The target is Cys-tRNA(Pro)/Cys-tRNA(Cys) deacylase from Corynebacterium: MKKIPKTNAMRKLDKLKLDYSTSSYDAKDGVDALHVANSLGVPSKKIFKTIVLEGPHKQHFVAVLSADHELALKKVAAHFGVKNVQLFPWRELKALTGYIRGGCSPIGMKRQFPTVIDDVAKNQDTIYVSAGEIGTQIVLAPETLAHAVSADFAEIRRKKSP

The starting antibody Fv, numbered sequentially along its heavy (H:) and light (L:) chains, with target residues left unprefixed: VH: EVQLVESGGGLVQPDGSLRLSCAVSGYSLSNYSKWNWIRQAPGKGLEWVASVDNNGRTNYNPSVKGRITISRDDSKNTFYLQMNSLRAEDTAVYYCARTNYKNGYRVLDVWGQGTLVTVSS VL: DIQLTQSPSSLSASVGDRVTITCRASQSIDIVFFDQLNWYQQKPGKAPKLLIYAASNLQSGVPSRFSGSGSGTDFTLTISSLQPEDFATYYCQQIWVFSITFGQGTKVEIK

Predicted starting complex, target first:
Amino acid sequence: MKKIPKTNAMRKLDKLKLDYSTSSYDAKDGVDALHVANSLGVPSKKIFKTIVLEGPHKQHFVAVLSADHELALKKVAAHFGVKNVQLFPWRELKALTGYIRGGCSPIGMKRQFPTVIDDVAKNQDTIYVSAGEIGTQIVLAPETLAHAVSADFAEIRRKKSP
Amino acid sequence: EVQLVESGGGLVQPDGSLRLSCAVSGYSLSNYSKWNWIRQAPGKGLEWVASVDNNGRTNYNPSVKGRITISRDDSKNTFYLQMNSLRAEDTAVYYCARTNYKNGYRVLDVWGQGTLVTVSS
Amino acid sequence: DIQLTQSPSSLSASVGDRVTITCRASQSIDIVFFDQLNWYQQKPGKAPKLLIYAASNLQSGVPSRFSGSGSGTDFTLTISSLQPEDFATYYCQQIWVFSITFGQGTKVEIK
Repeated sequence: MKKIPKTNAMRKLDKLKLDYSTSSYDAKDGVDALHVANSLGVPSKKIFKTIVLEGPHKQHFVAVLSADHELALKKVAAHFGVKNVQLFPWRELKALTGYIRGGCSPIGMKRQFPTVIDDVAKNQDTIYVSAGEIGTQIVLAPETLAHAVSADFAEIRRKKSP
Repeated sequence: EVQLVESGGGLVQPDGSLRLSCAVSGYSLSNYSKWNWIRQAPGKGLEWVASVDNNGRTNYNPSVKGRITISRDDSKNTFYLQMNSLRAEDTAVYYCARTNYKNGYRVLDVWGQGTLVTVSS
Repeated sequence: DIQLTQSPSSLSASVGDRVTITCRASQSIDIVFFDQLNWYQQKPGKAPKLLIYAASNLQSGVPSRFSGSGSGTDFTLTISSLQPEDFATYYCQQIWVFSITFGQGTKVEIK
């Protein structure tokens, strides 16, 4: 097994003494969640993407959502008791979070933002999130992620059309 | 308007049992809030007892774990505190309170008026 | 396992005085968790009510003489000009994903 250098996300989990493992994938053909699922040989429902959002007065929020779903911005706004949220521009992601597009972990950002996890995550024993560098995923229980980032679970996904 | 109303308090013998209820109106328990019991012994400060979320996940103050159970009944829009093996130190006013988000931050935004539990022989 | 310690435990002050109450966390709370220290006012025989959320944000309907500040381990509630209706006990409080912690309270008495 190859040794994987510790990322900020992994160091935070270690500091909190939380259980996790890692999984590596070949990023040559892409870093989108479906490519990650195919490369790791796992169902896409286990792959969770990290979405950074901006709300009123330059507040920032984090949503963690399965690759199988699209984010409902109004549901995130309702969850946090704010009027609205919008997608945060990816070009500014590194300055805000310390992570780049395709390697954004919900764990170990430059500062902690209010975070919500889509409640379908609780249907999985483990889920995959970015380790904070392209090519590496953190594998952990949904409840362990919620602990690490002080997140609640809520329905934040869009309904599928009939 | 959201209201929380506690009931079920009263005088109880040591080692006895009591079930408190918190009836919620103007808001559904199934929404994304958490529901708490918080108590205050005479002349003392506030102490969190237990919480239950919209998915039924519970958390307890270690001081009461094993003797106290929080539960909910969505059909009655009510949550409960079952207290067993009661001791004198459980004498307190028991409040129910909602955890909600205000501008992205967790707060206890709505409280009931409290119900007194007295444990004496 | 974070404890919140308020200082002082009680105080007496005159109407018009500036009052400062401190709350200290046993560990820094800004590494893993948000600065979600809240302040509540409780009048005798009444349930607590929210004054300040997230260290410094004033709840709707709370007079502007109340303010909050601080981060990390040290937090302060200030009443700039004490009024007769401010006779109450004040609690700092944190909400974690798994638990809720209160300070022991500060009783403010009006001379």

Every structure and effect described here is predicted, and none is measured.

## Arginine at H:101

What does changing H:tyrosine 101 to arginine do? Predicted affinity stays about the same, so the parent sequence stands. This CDR-H3 tyrosine packs against His79 and Phe80 and hydrogen bonds to Asp152. Arginine keeps the packing, hydrogen bonds to His79 and forms a salt bridge with Asp152. Meanwhile H:Asn103 loses its backbone hydrogen bond to Gln59, which may offset the gain.

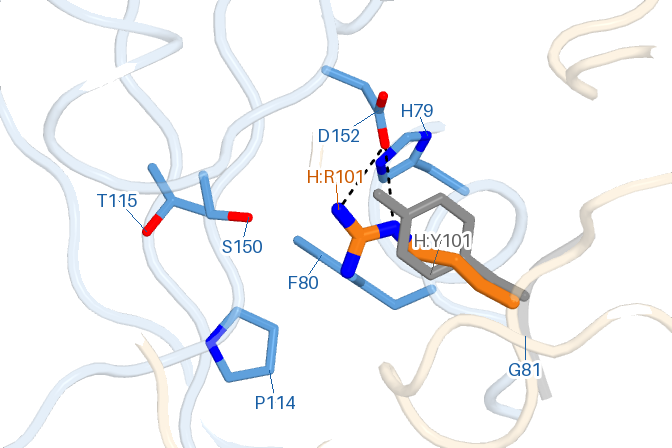
H:Tyr101 to arginine near His79, Phe80 and Asp152, with the old side chain gray, the new one orange and target residues blue. In every panel, a dashed line is a polar contact in that particular model; the text goes by what most predictions agree on, which may be fewer bonds.

## Across the heavy-chain loops

What about H:tyrosine 32 to phenylalanine, H:arginine 57 to alanine and H:asparagine 103 to tryptophan together? This mutant is predicted to bind worse and is set aside. Tryptophan adds packing against Pro56, His57, Gln59 and Val82. But phenylalanine lacks tyrosine's hydrogen bond to the Glu155 backbone, and alanine gives up a salt bridge with Glu143. The polar losses may outweigh the added surface.

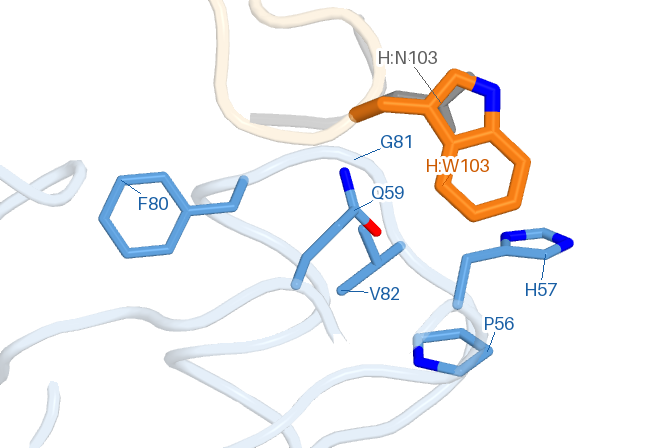
H:Asn103 to tryptophan beside Pro56, His57, Gln59 and Val82.

## A hydroxyl in CDR-H3

Does changing H:tyrosine 105 to phenylalanine matter? It is predicted to be tolerated, without displacing the parent sequence. Tyrosine only grazes Gln59 and phenylalanine makes no lasting contact, so the hydroxyl seems to contribute little.

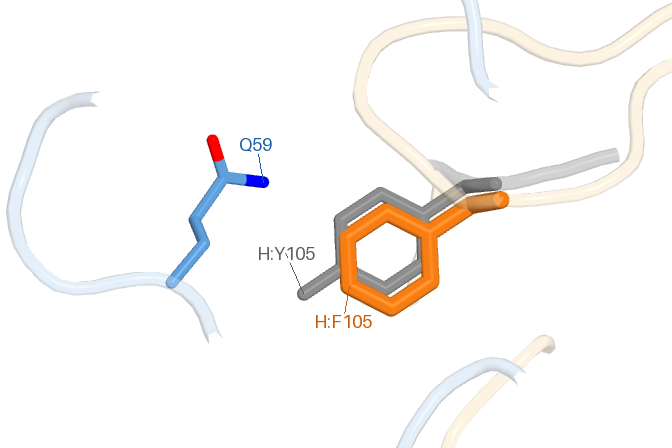
H:Tyr105 to phenylalanine near Gln59.

## CDR-H3 and CDR-L1

How does the antibody fare with H:glycine 104 to leucine, H:arginine 106 to alanine and L:valine 32 to isoleucine? Predicted affinity decreases sharply, and the mutant is dropped. The model cannot place it reliably. In the parent sequence, H:Gly104 forms a backbone-to-backbone hydrogen bond with Phe80, while H:Arg106 hydrogen bonds to Ser150 and pairs with Asp152. Disturbing either could be costly, whereas L:Val32 hardly meets the target.

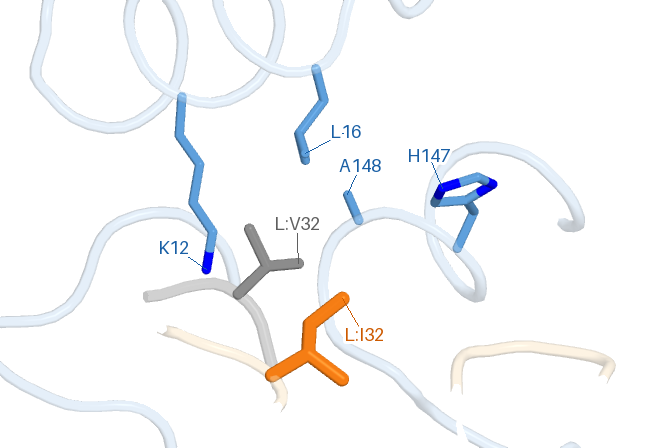
L:Val32 to isoleucine, overlaid on the parent's pose near Lys12, Leu16, His147 and Ala148.

## Glycine at L:33

What happens on changing L:phenylalanine 33 to glycine? The mutant is predicted to bind better and becomes the parent sequence. The ring packed against Ser150, and glycine holds no steady contact, so contacts do not explain the gain. Perhaps a smaller, more flexible residue lets CDR-L1 settle more comfortably.

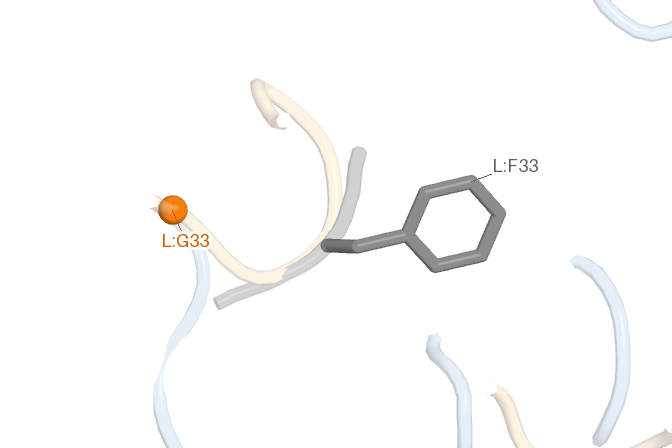
L:Phe33 to glycine, with the old binder overlaid on the new pose and no target residue close enough to draw.

## An isomer at L:31

Is there any effect from L:isoleucine 31 to leucine? Predicted affinity hardly moves, and the change is not kept. Isoleucine brushes Lys12, Leu16 and Ala148, while leucine packs against Lys15. Moving the side chain's branch point seems merely to shift a peripheral contact.

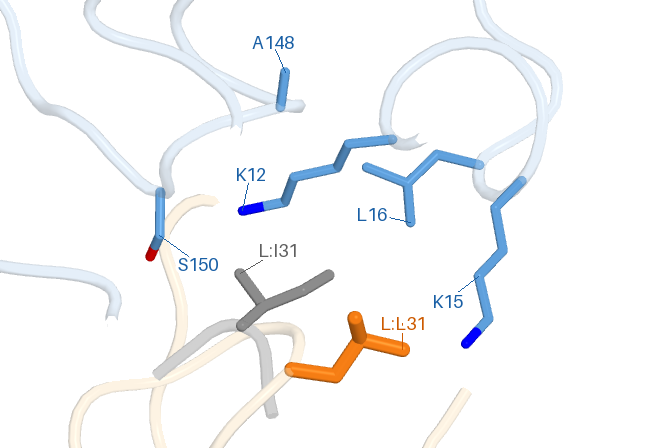
L:Ile31 to leucine near Lys12, Lys15 and Leu16.

## CDR-H2 and CDR-H3

What follows from H:arginine 57 to histidine, H:glycine 104 to leucine and H:tyrosine 105 to asparagine? By the model, this mutant is far less likely to bind, so the parent sequence stays. No dependable pose emerges. H:Arg57 had been packing on Phe153, and H:Tyr105 was barely involved. Leucine at H:104 is again a suspect, since a side chain there could obstruct the close backbone approach to Phe80.

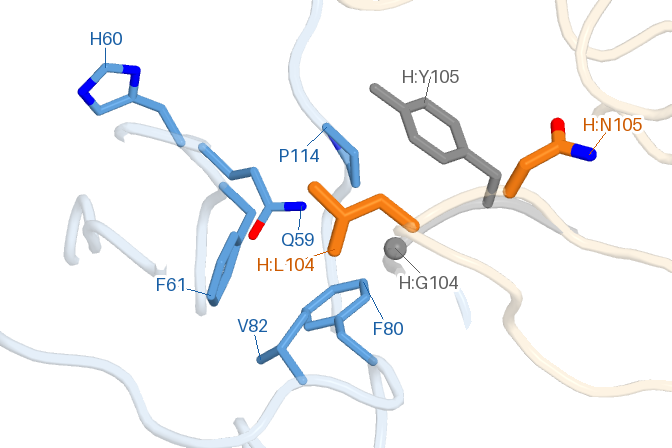
H:Gly104 to leucine and H:Tyr105 to asparagine near Gln59, Phe61, Phe80 and Val82.

## Valine, aspartate and phenylalanine

And H:tyrosine 101 to valine, H:glycine 104 to aspartate and L:isoleucine 31 to phenylalanine? The combination is predicted to be severely damaging and is discarded. Again the pose is uncertain. Valine cannot supply tyrosine's hydrogen bond to Asp152, and aspartate would bring charge near hydrophobic Phe80. All three mutants replacing H:Gly104 lose their pose, which implicates that position, though it never changes alone.

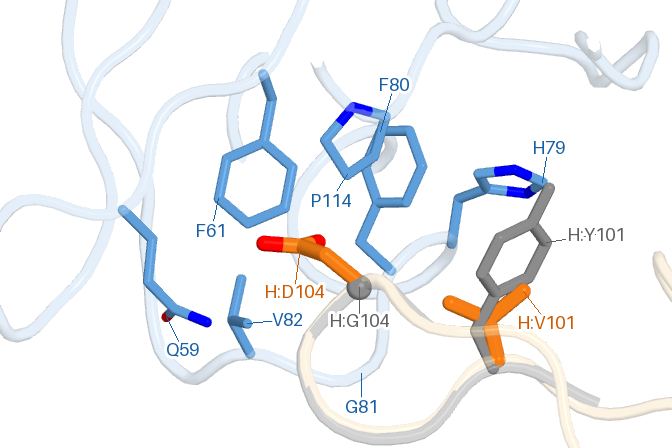
H:Gly104 to aspartate and H:Tyr101 to valine, overlaid on the parent's pose near His79, Phe80 and Val82.

## H:101 alongside L:Gly33

Does H:tyrosine 101 to arginine behave differently now that L:Gly33 is present? Predicted binding is again essentially unchanged, and tyrosine stays. Arginine bonds to His79, packs on Phe80 and makes the Asp152 salt bridge, while the H:Asn103 backbone bond to Gln59 disappears as before. It looks like an even trade.

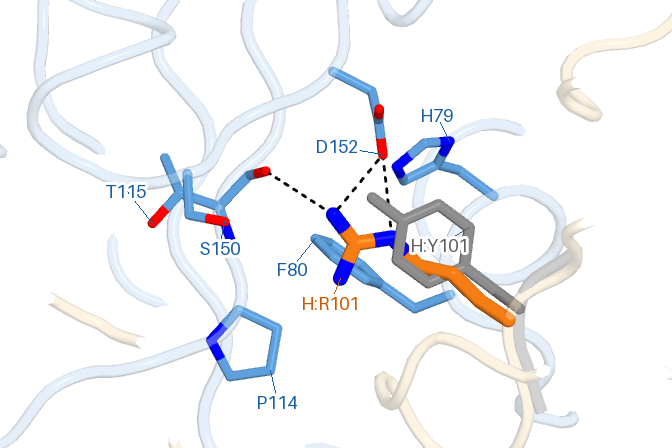
H:Tyr101 to arginine beside His79, Phe80 and Asp152.

## CDR-H2 and CDR-L1

What comes of H:asparagine 55 to lysine, L:isoleucine 31 to leucine and L:phenylalanine 34 to tyrosine? Predicted affinity increases, and all three enter the parent sequence.

Where asparagine made only glancing contact, the longer, positive H:Lys55 forms salt bridges with Asp119 and Glu155. H:Arg57 now pairs with Asp119 too. L:Tyr34 packs against Gln112, Phe113 and Pro114, where phenylalanine had no steady hold. L:Leu31 packs on Lys15 and Leu16, and its backbone hydrogen bonds to Lys12. Since leucine alone was neutral, the other two changes are likelier contributors, but their shares cannot be separated.

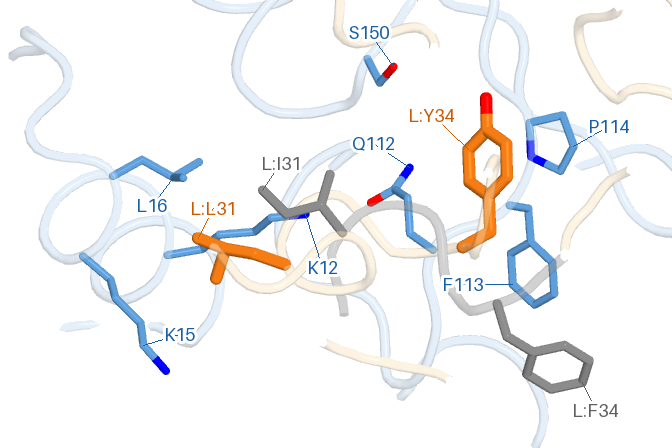
L:Ile31 to leucine and L:Phe34 to tyrosine near Lys12, Lys15, Leu16, Gln112, Phe113 and Pro114.

## A larger ring at H:32

What if the only change is H:tyrosine 32 to tryptophan? The mutant is predicted to bind worse, so tyrosine remains. This CDR-H1 residue packs on Ala78, His79 and Ala154 and hydrogen bonds to the Glu155 backbone. Tryptophan instead packs on His79 and Asp152 and bonds to the Phe153 backbone. H:Lys55 also loses Asp119, and H:Arg57 sits near the like-charged Lys122, suggesting that the larger ring unsettles neighboring charge pairs.

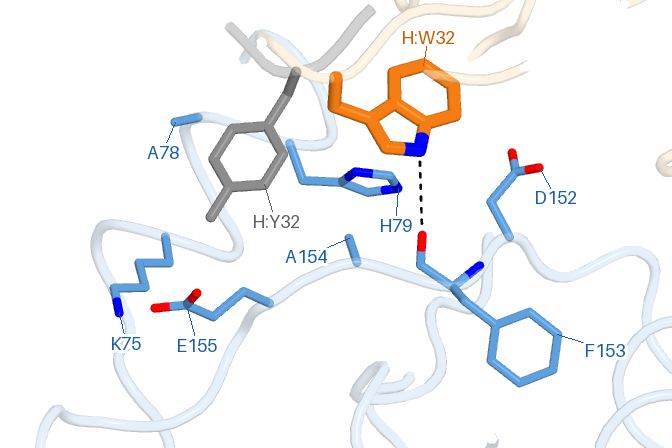
H:Tyr32 to tryptophan among Ala78, His79, Asp152, Phe153 and Glu155.

## Two leucines and an asparagine

How do H:tyrosine 32 to leucine, H:asparagine 103 to leucine and L:tyrosine 34 to asparagine fare together? Predicted affinity decreases steeply, and none is retained. H:Leu32 has no stable contact, and L:Asn34 only skims Gln112. H:Leu103 preserves the backbone bond to Gln59, so the loss of two well-packed aromatic rings is the more plausible cause.

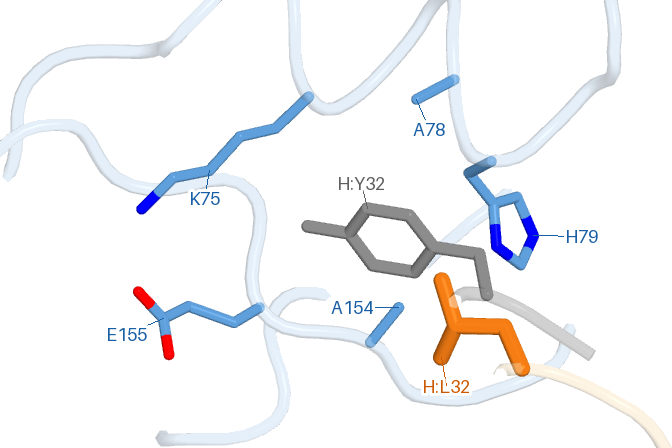
H:Tyr32 to leucine near Ala78, His79, Ala154 and Glu155.

## Two tyrosines and a leucine

What is the effect of H:arginine 57 to tyrosine, L:valine 32 to leucine and L:glycine 33 to tyrosine? This mutant is less likely to bind, by the model, and is passed over. L:Tyr33 adds packing on Gln112, Val149 and Ser150 and a hydrogen bond to the Val149 backbone, while L:Leu32 remains marginal. H:Tyr57 packs on Lys122 but lacks arginine's Asp119 salt bridge and its bond to the Phe153 backbone. H:Lys55 also loses Glu155. Both the weakened charge network and renewed bulk at L:33 may contribute.

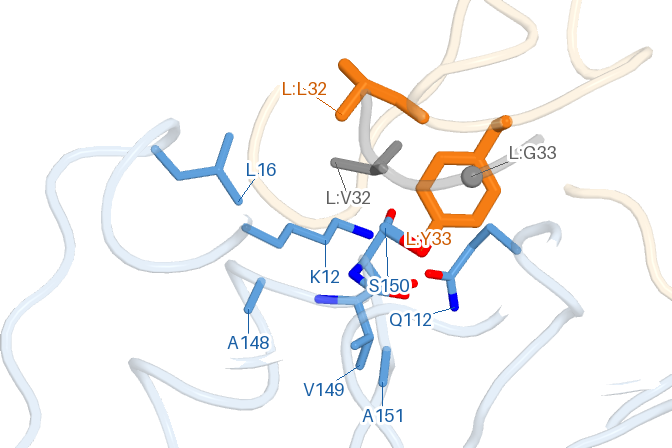
L:Gly33 to tyrosine and L:Val32 to leucine near Leu16, Gln112, Val149 and Ser150.

## Asparagine, serine and leucine

What about H:arginine 57 to asparagine, L:tyrosine 34 to serine and L:isoleucine 95 to leucine? Together they are predicted to be very damaging, leaving the parent sequence in place. H:Asn57 hydrogen bonds to Lys122 and L:Ser34 to the Gln112 backbone, but these probably cannot replace arginine's salt bridge and tyrosine's broad packing. H:Lys55 again loses Glu155. Neither residue at L:95 makes much contact.

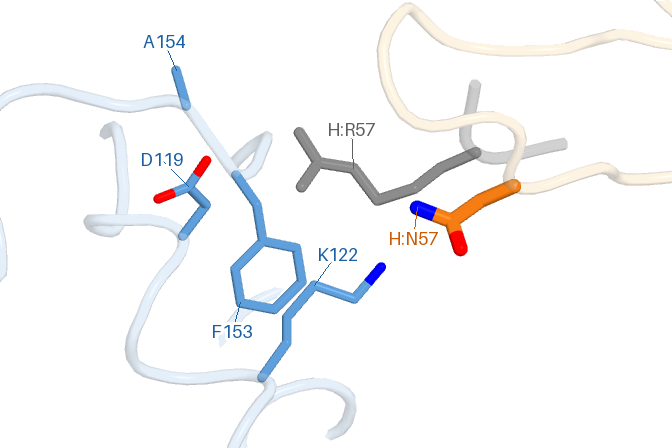
H:Arg57 to asparagine near Asp119, Lys122 and Phe153.

## H:101 with light-chain changes

How does H:tyrosine 101 to arginine do alongside L:glutamine 36 to glutamate and L:valine 97 to proline? The trio is predicted to be advantageous and becomes the parent sequence. Arginine again bonds to His79 and pairs with Asp152, and H:Asn103 now reaches Gln59 through its side chain. L:Glu36 barely meets Ser150, like glutamine, and L:Pro97 packs on His147, like valine. Arginine alone was neutral earlier, so the contacts leave the gain unexplained. Proline may stiffen CDR-L3 in a useful shape.

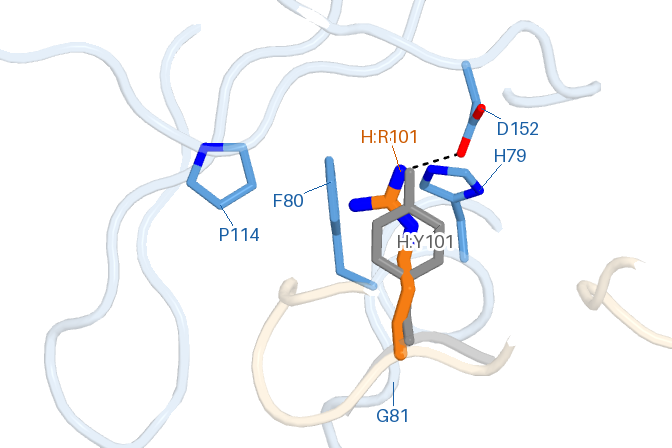
H:Tyr101 to arginine next to His79, Phe80 and Asp152.

## Serine at H:101

What does changing H:arginine 101 to serine do? It is predicted to be tolerated, with no clear gain, so arginine stays. Serine gives up the Asp152 salt bridge but packs on Phe80 and hydrogen bonds to the His79 backbone. H:Asn103 gains a backbone bond with Phe80 and packing on Val82, which may compensate.

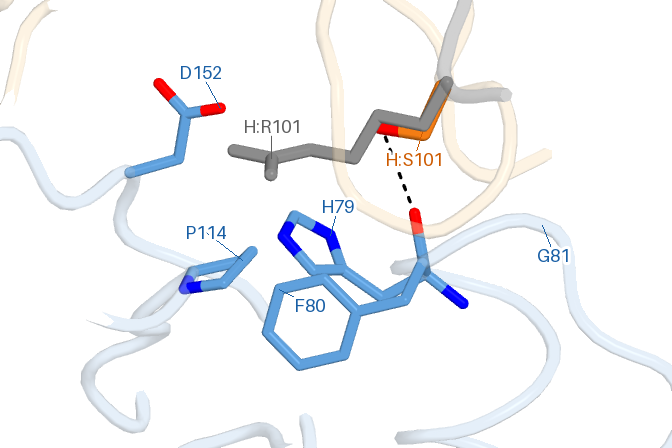
H:Arg101 to serine beside His79, Phe80 and Asp152.

## What this target wants

The best design overall carries H:Lys55, H:Arg101, L:Leu31, L:Gly33, L:Tyr34, L:Glu36 and L:Pro97. It has a confidently modelled interface and is predicted to bind far better than the start.

Its sequence is: VH: EVQLVESGGGLVQPDGSLRLSCAVSGYSLSNYSKWNWIRQAPGKGLEWVASVDNKGRTNYNPSVKGRITISRDDSKNTFYLQMNSLRAEDTAVYYCARTNRKNGYRVLDVWGQGTLVTVSS VL: DIQLTQSPSSLSASVGDRVTITCRASQSIDLVGYDELNWYQQKPGKAPKLLIYAASNLQSGVPSRFSGSGSGTDFTLTISSLQPEDFATYYCQQIWPFSITFGQGTKVEIK

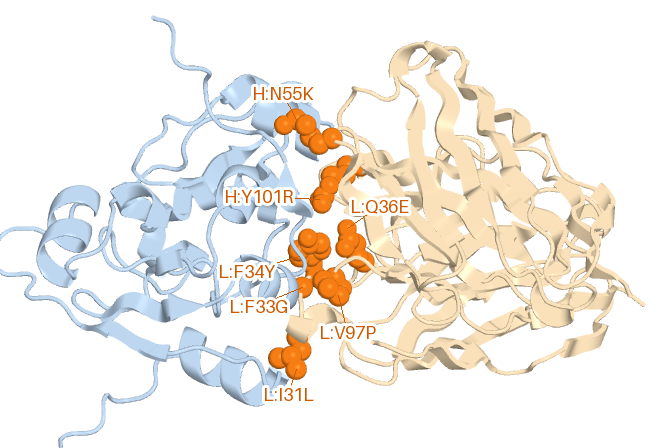
The final complex, with the target pale blue, the binder pale orange and side chains that differ from the start as orange spheres.

The predictions favor positive side chains facing the target's acidic residues: H:Lys55 and H:Arg57 at Asp119, H:Lys55 also at Glu155, and H:Lys34 and H:Arg106 at Asp152. H:101 is more forgiving, accepting tyrosine, arginine or serine, each of which packs on Phe80 and makes a hydrogen bond.

They also favor tyrosine at H:32, against His79 and Ala154, and at L:34, against Gln112, Phe113 and Pro114. CDR-L3 covers the area around His147 with L:Trp96, L:Pro97 and L:Phe98. Glycine is preferred at L:33 and appears important at H:104, where the backbone meets Phe80.

The predictions argue against tryptophan at H:32 and a return to phenylalanine at L:33. On the weaker evidence of combined changes, they also discourage any side chain at H:104, replacing H:Arg57, and shrinking either tyrosine. Extra packing alone is a poor guide here, since several mutants gain contacts and are still predicted to bind worse.